# Fitting a nanobody to a phage tail protein

Our target is a phage tail protein, and the surface to cover is a patch of helices and loops where hydrophobic side chains lie among polar and charged ones.

Target: MQNTQKIKLKAGVQSGKTTISELTIRKPLTGDLRGVKLLDFIELDIDSLAKVLPRITTPQIAEHEVFALDLIDLSEITQVIASFLSETSKNAPTEFPSA

Starting nanobody: QVQLQESGGGLVAAGGSLRLSCAASGNLPSATFMGWYRQAPGKERELVASIWDEYAPDYADSVKGRFTISRDNAKNTVYLAMASLKPEDTAVYYCAAIDVNRAMARGGTGNAVDYWGQGTQVTVSS

Every structure and binding outcome here is computed rather than measured. Residues are numbered sequentially along each chain, without an antibody scheme. Each variant mutates the parent, the best binder so far. Our first parent has no reliable pose, so its contacts are unknown.

## 1. G107M

Problem: Gly107 sits in the binding loop CDR3. Does G107M impair predicted binding?

Solution: Yes, predicted binding is impaired, and the parent stays. The pose remains uncertain, leaving no contacts to explain why.

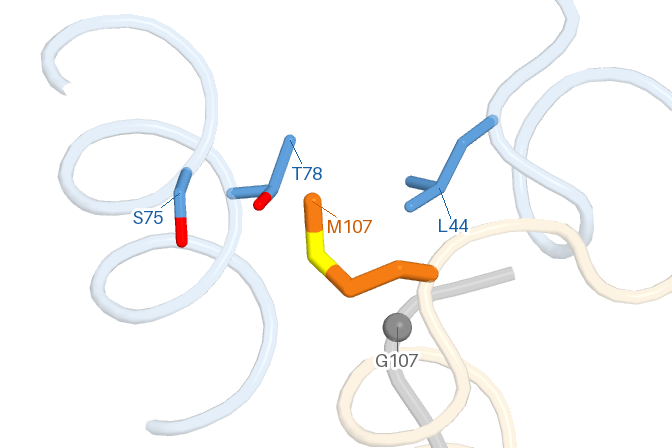
G107M beside target Leu44, Ser75 and Thr78, with the old side chain gray, the new orange and target residues blue. Here and below, any dashes link polar atoms that lie close in one sampled model; the description keeps to bonds found in a majority of the models.

## 2. F33L, A112L

Problem: Phe33 lies in CDR1 and Ala112 in CDR3. Is the F33L/A112L variant predicted to outperform the parent?

Solution: No, they perform about alike, and we keep the parent. Neither has a pose we can interpret.

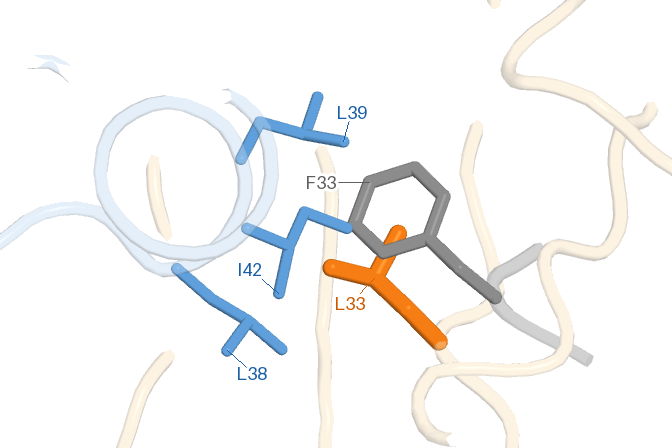
F33L beside target Leu38, Leu39 and Ile42.

## 3. N101A, A112L

Problem: Evaluate N101A with A112L, both in CDR3: better, worse or equivalent?

Solution: A better predicted binder, and our new parent. A pose emerges, with Ala101 against target Ser86 and Leu112 against target Glu43. Added nonpolar contact may help, though neither mutation is tested alone.

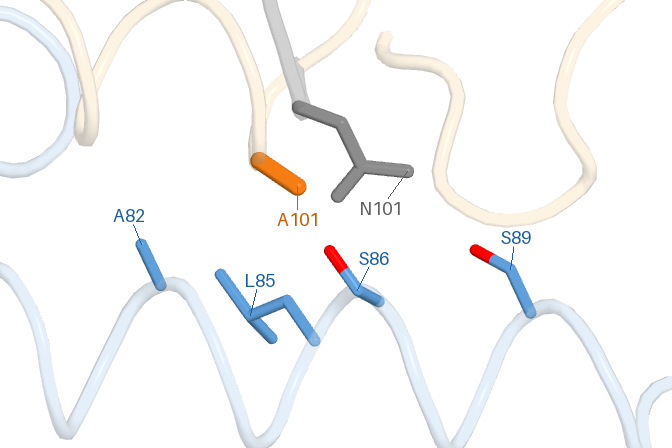
N101A beside target Ala82, Leu85 and Ser86.

## 4. I98V

Problem: CDR3's Ile98 grazes target Leu39 and Ile42. Does the I98V variant hold on as well?

Solution: No, it is predicted to hold less well, so Ile98 stays. The pose becomes uncertain; perhaps isoleucine's extra carbon braces the loop.

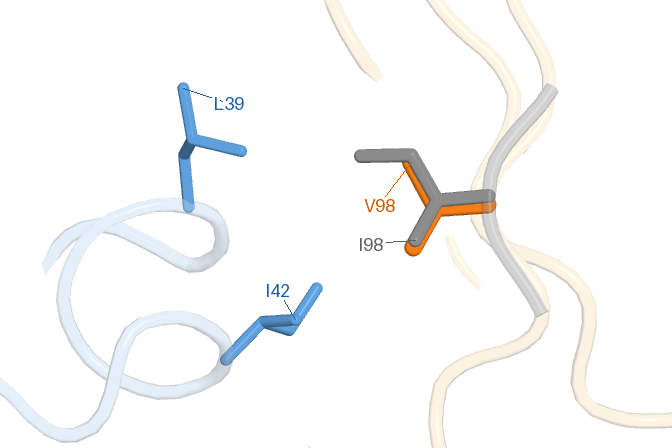
I98V beside target Leu39 and Ile42.

## 5. A105R, G107M

Problem: In CDR3, Ala105's backbone hydrogen-bonds to target Gln79, and Gly107 brushes target Glu43 and Leu44. How does binding shift, if at all, with A105R and G107M?

Solution: Predicted binding shifts upward, and both carry forward. The binder repositions, with Arg105 grazing target Ala82 and Met107 resting on target Leu44, Ser75 and Thr78. Ala101 gains target Ala82, and Leu112 gains target Leu39. Since G107M alone hurt earlier, any benefit from methionine probably depends on the surrounding mutations.

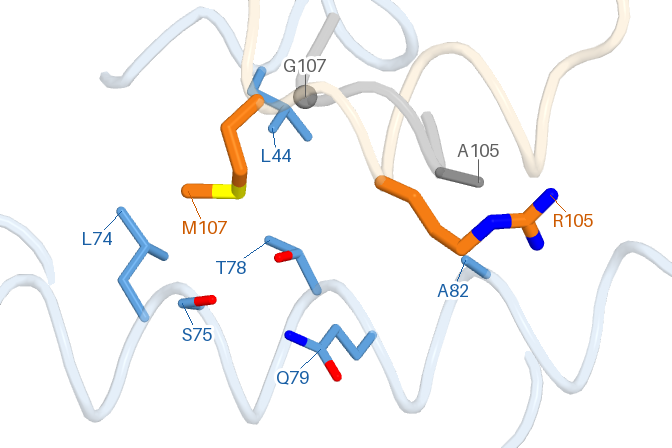
G107M and A105R beside target Leu44, Ser75, Thr78 and Ala82.

## 6. Y55L, D58P

Problem: CDR2's Tyr55 nestles among target Pro28, Leu29, Thr30, Leu33 and Leu38, hydrogen-bonding to Pro28's backbone. Binder Asp58 contacts target Lys37 and Leu38, bonding to the latter's backbone. Do Y55L and D58P impair binding?

Solution: Yes, predicted binding is severely impaired, and both are dropped. No reliable pose survives. Leucine lacks tyrosine's ring and hydroxyl, while proline constrains the backbone; either could be responsible.

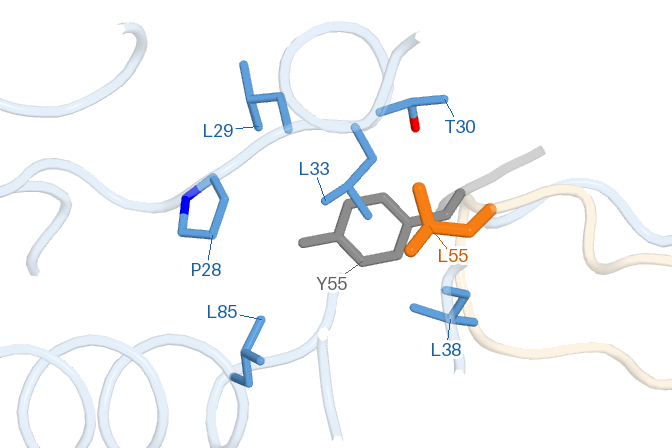
Y55L beside target Pro28, Leu29, Thr30 and Leu33.

## 7. P57Y, L112G

Problem: CDR2's Pro57 has no consistent contact, while CDR3's Leu112 leans on target Leu39 and Glu43. Does the P57Y/L112G variant outperform the parent?

Solution: No, it is predicted to underperform greatly, and the parent stays. Its placement becomes uncertain, possibly through losing leucine's packing, proline's rigidity or both.

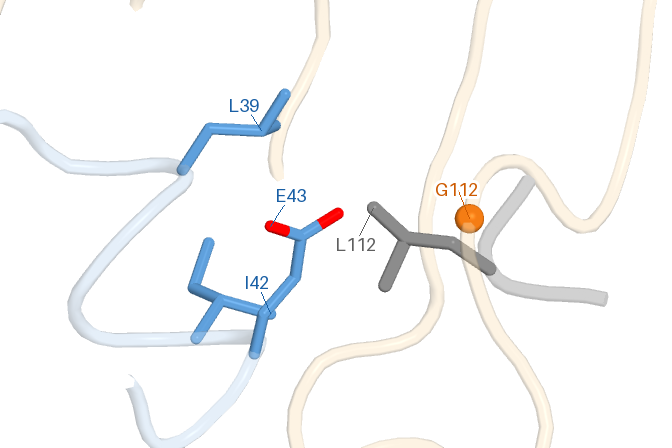
L112G, overlaid on the parent's pose, beside target Leu39, Ile42 and Glu43.

## 8. W52F, D53K, A56S

Problem: In CDR2, Trp52 covers target Leu38, Phe41, Ile42 and Leu85. Asp53 skims target Thr88, Ala92 and Pro93, and Ala56 skims target Thr30 and Leu38. Evaluate W52F, D53K and A56S together: better, worse or equivalent?

Solution: A better predicted binder, and the new parent. In a shifted pose, Phe52 keeps target Leu38 and Leu85, Lys53 hydrogen-bonds to target Leu85's backbone, and Ser56 brushes target Thr30. Binder Ala31, Val100 and Met104 gain target Ser86, Leu85 and Ile42, respectively. Asp58 loses its packing against target Leu38, while binder Lys64 no longer sits near the like-charged target Lys37. Better seating and less repulsion may explain the trio's gain.

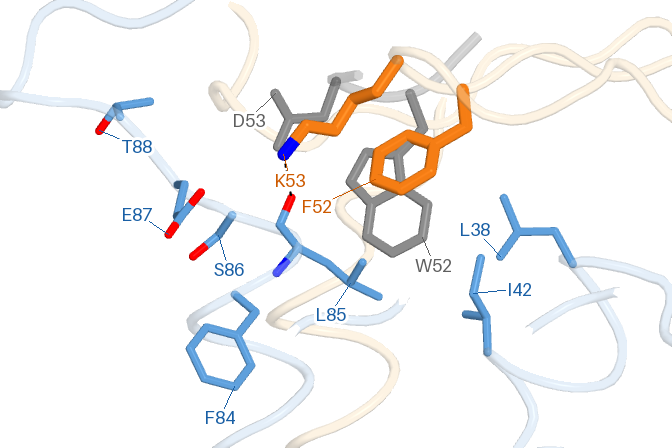
W52F and D53K beside target Leu38, Ile42 and Leu85.

## 9. F52M, K53R

Problem: Phe52 and Lys53 make the contacts just described. Does the F52M/K53R variant hold on as well?

Solution: No, its modelled hold is weaker, so neither is kept. Met52 retains only target Leu38, and Arg53 merely grazes target Ser89. Ala31 loses target Ser86, and Tyr55 loses target Leu85. Loosening around that leucine is the likely cost.

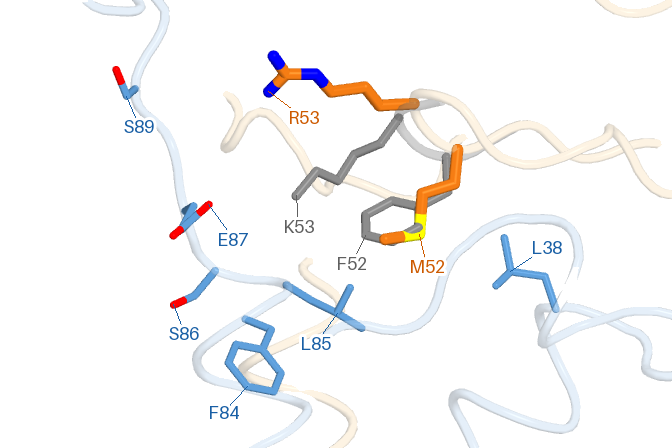
K53R and F52M beside target Leu38, Leu85 and Ser89.

## 10. F33I, Y55E

Problem: CDR1's Phe33 covers target Leu38, Leu39 and Ile42, while Tyr55 spans the target's Pro28 region and Leu85. How does binding shift, if at all, with F33I and Y55E?

Solution: Predicted binding shifts sharply downward, and the parent stays. The pose moves: Ile33 keeps the same partners, but Glu55 finds no steady contact and Ala101 loses target Ala82. A charge in tyrosine's largely nonpolar niche is a plausible cause, though not isolated.

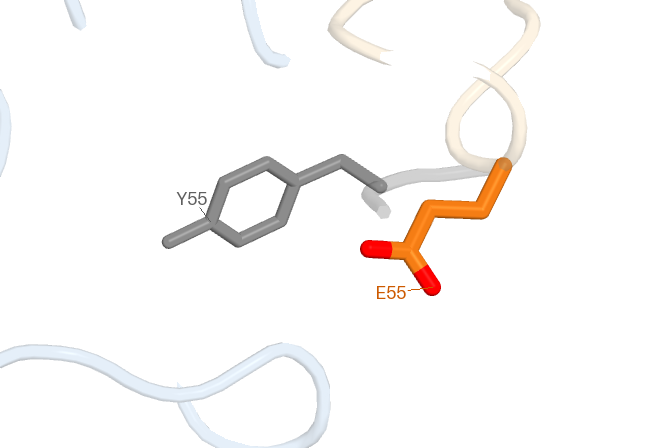
Y55E, with the parent overlaid on the variant's pose and no target residue near enough to draw.

## 11. G26Y, Y55N, D58E

Problem: CDR1's Gly26 has no regular partner, Tyr55 occupies its niche, and Asp58 engages target Lys37 and Leu38's backbone. Do G26Y, Y55N and D58E impair binding?

Solution: Yes, predicted binding suffers greatly, and all are discarded. The binder repositions; Glu58 preserves aspartate's contacts, but neither Tyr26 nor Asn55 engages steadily. Phe33 loses target Ile42, and Phe52 and Lys53 lose target Leu85. Every variant replacing Tyr55 fares badly, suggesting an anchor, although each carries other mutations.

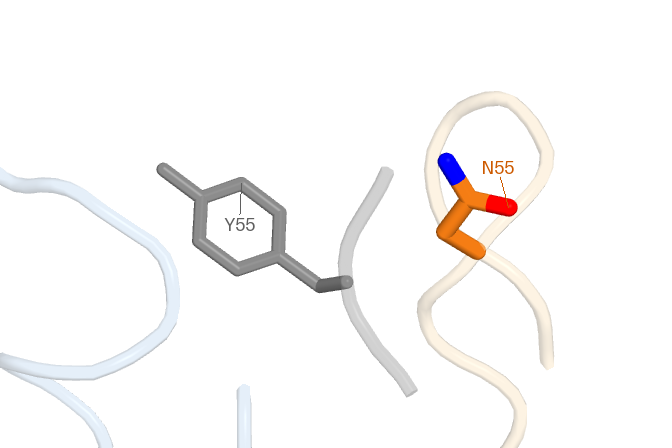
Y55N, with the parent overlaid on the variant's pose and no target residue near enough to draw.

## 12. A31G

Problem: CDR1's Ala31 rests on target Ser86. Does the A31G variant outperform the parent?

Solution: Yes, it is predicted to outperform, and becomes the parent. Gly31 only brushes target Leu85, so contacts do not explain the gain. Backbone freedom might.

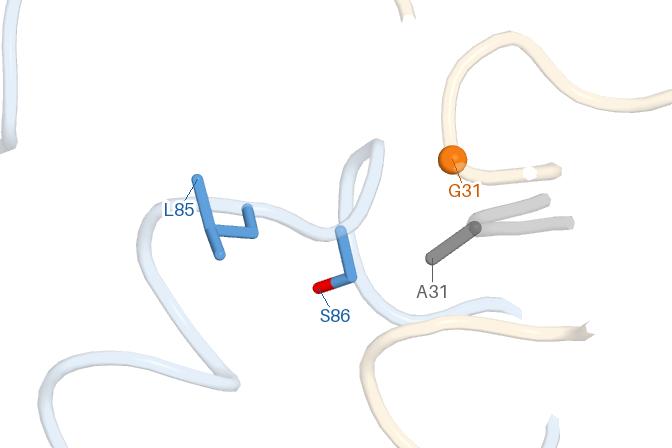
A31G beside target Leu85 and Ser86.

## 13. K53N

Problem: CDR2's Lys53 hydrogen-bonds to target Leu85's backbone. Evaluate K53N: better, worse or equivalent?

Solution: A worse predicted binder, so lysine stays. Asn53 only skims target Leu85 and Phe96. Binder Glu54 gains a salt bridge to target Lys27, but Phe33 loses target Leu38 and Ile42, and Asp58 loses target Lys37. Asparagine may be too short for the backbone bond.

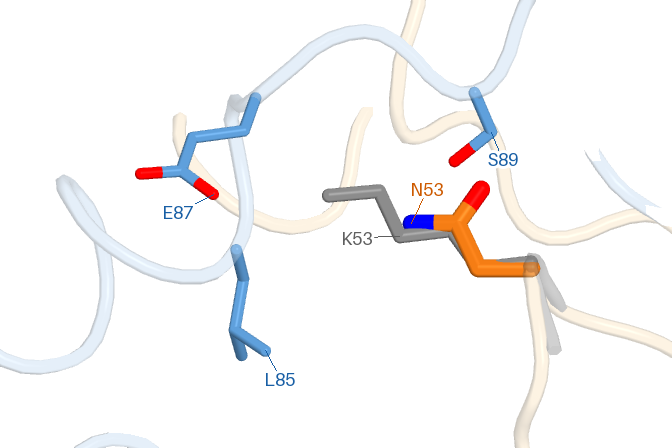
K53N, with the parent overlaid on the variant's pose, beside target Leu85, Glu87 and Ser89.

## 14. D58P, V100I

Problem: Asp58 meets target Lys37 and Leu38, while CDR3's Val100 presses against target Ile42 and Leu85. Does the D58P/V100I variant hold on as well?

Solution: No, its expected hold is far weaker, and we keep the parent. No dependable pose remains. Proline, present in another large loss, may disrupt bonding to the target's backbone, though isoleucine could also crowd the interface.

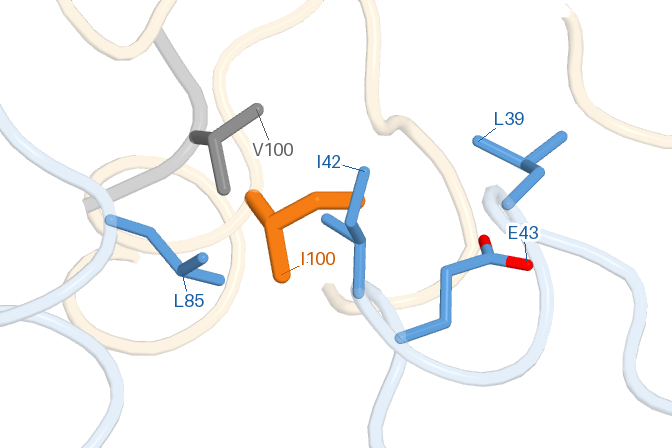
V100I, overlaid on the parent's pose, beside target Ile42 and Leu85.

## 15. G31N, L112H

Problem: Gly31 brushes target Leu85, and Leu112 contacts target Leu39 and Glu43. How does binding shift, if at all, with G31N and L112H?

Solution: Predicted binding shifts downward, and neither is retained. Asn31 hydrogen-bonds to target Leu85's backbone and His112 to target Glu43, but His112 misses target Leu39 and Met107 loses target Thr78. New polar bonds, which compete with water, may not repay lost packing.

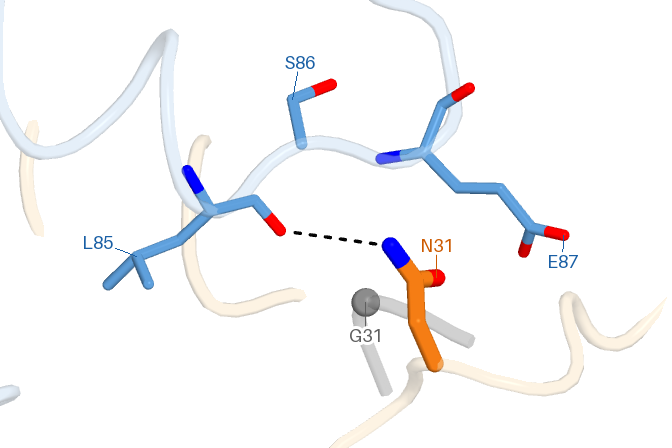
G31N beside target Leu85, Ser86 and Glu87.

## 16. E54D, Y59L, R105F

Problem: In CDR2, Glu54 grazes target Thr30 and Tyr59's backbone bonds to target Lys37. CDR3's Arg105 now lies against target Ala82 and hydrogen-bonds to Ser83. Do E54D, Y59L and R105F impair binding?

Solution: Yes, predicted binding falls steeply, and the parent stays. Asp54 and Leu59 preserve the old contacts. Phe105 meets target Gln79 and Ala82 without the Ser83 bond, while Met104 and Met107 lose target Phe41 and Thr78, respectively. CDR3 may be unseated, but no mutation is isolated.

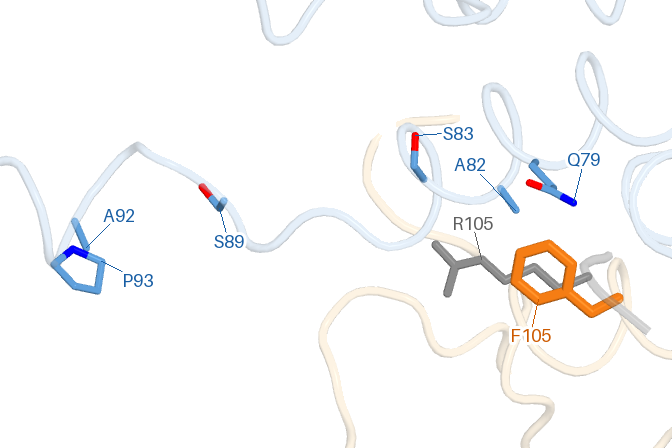
R105F beside target Gln79, Ala82 and Ser83.

## What the predictions favor

Variant 12 is the best overall, predicted to bind far better than the start. It carries A31G, W52F, D53K, A56S, N101A, A105R, G107M and A112L.

Final nanobody: QVQLQESGGGLVAAGGSLRLSCAASGNLPSGTFMGWYRQAPGKERELVASIFKEYSPDYADSVKGRFTISRDNAKNTVYLAMASLKPEDTAVYYCAAIDVARAMRRMGTGNLVDYWGQGTQVTVSS

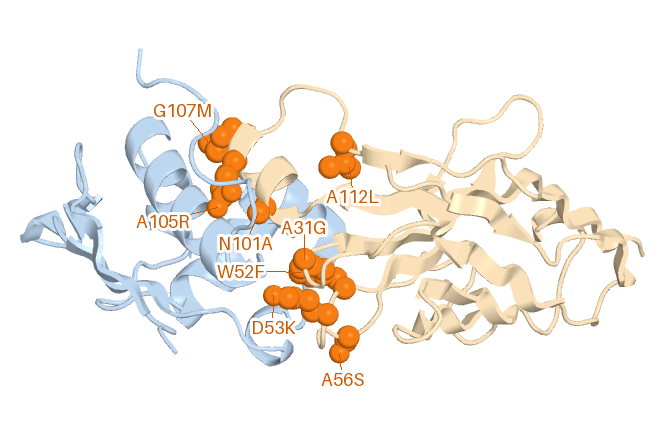
The final complex, with the target pale blue, the binder pale orange and side chains differing from the start as orange spheres.

The predictions favor broad hydrophobic coverage. Binder Phe33, Phe52, Val100, Leu112 and framework Leu47 cover the target patch of Leu38, Leu39, Ile42 and Leu85. Small Ala101 and flexible Met104 and Met107 extend that cover along the target's helical stretch from Leu74 to Ala82.

They also favor hydrogen bonds to the target's backbone: aromatic Tyr55 to Pro28, long Lys53 to Leu85, and Asp58 to Leu38. Arg105 adds a bond to target Ser83, and glycine is preferred at binder position 31.

They disfavor shortening binder Ile98 or Lys53. Judging from combined mutations, they also disfavor replacing Tyr55, putting proline at 58, and trading Leu112 for a tiny or polar residue.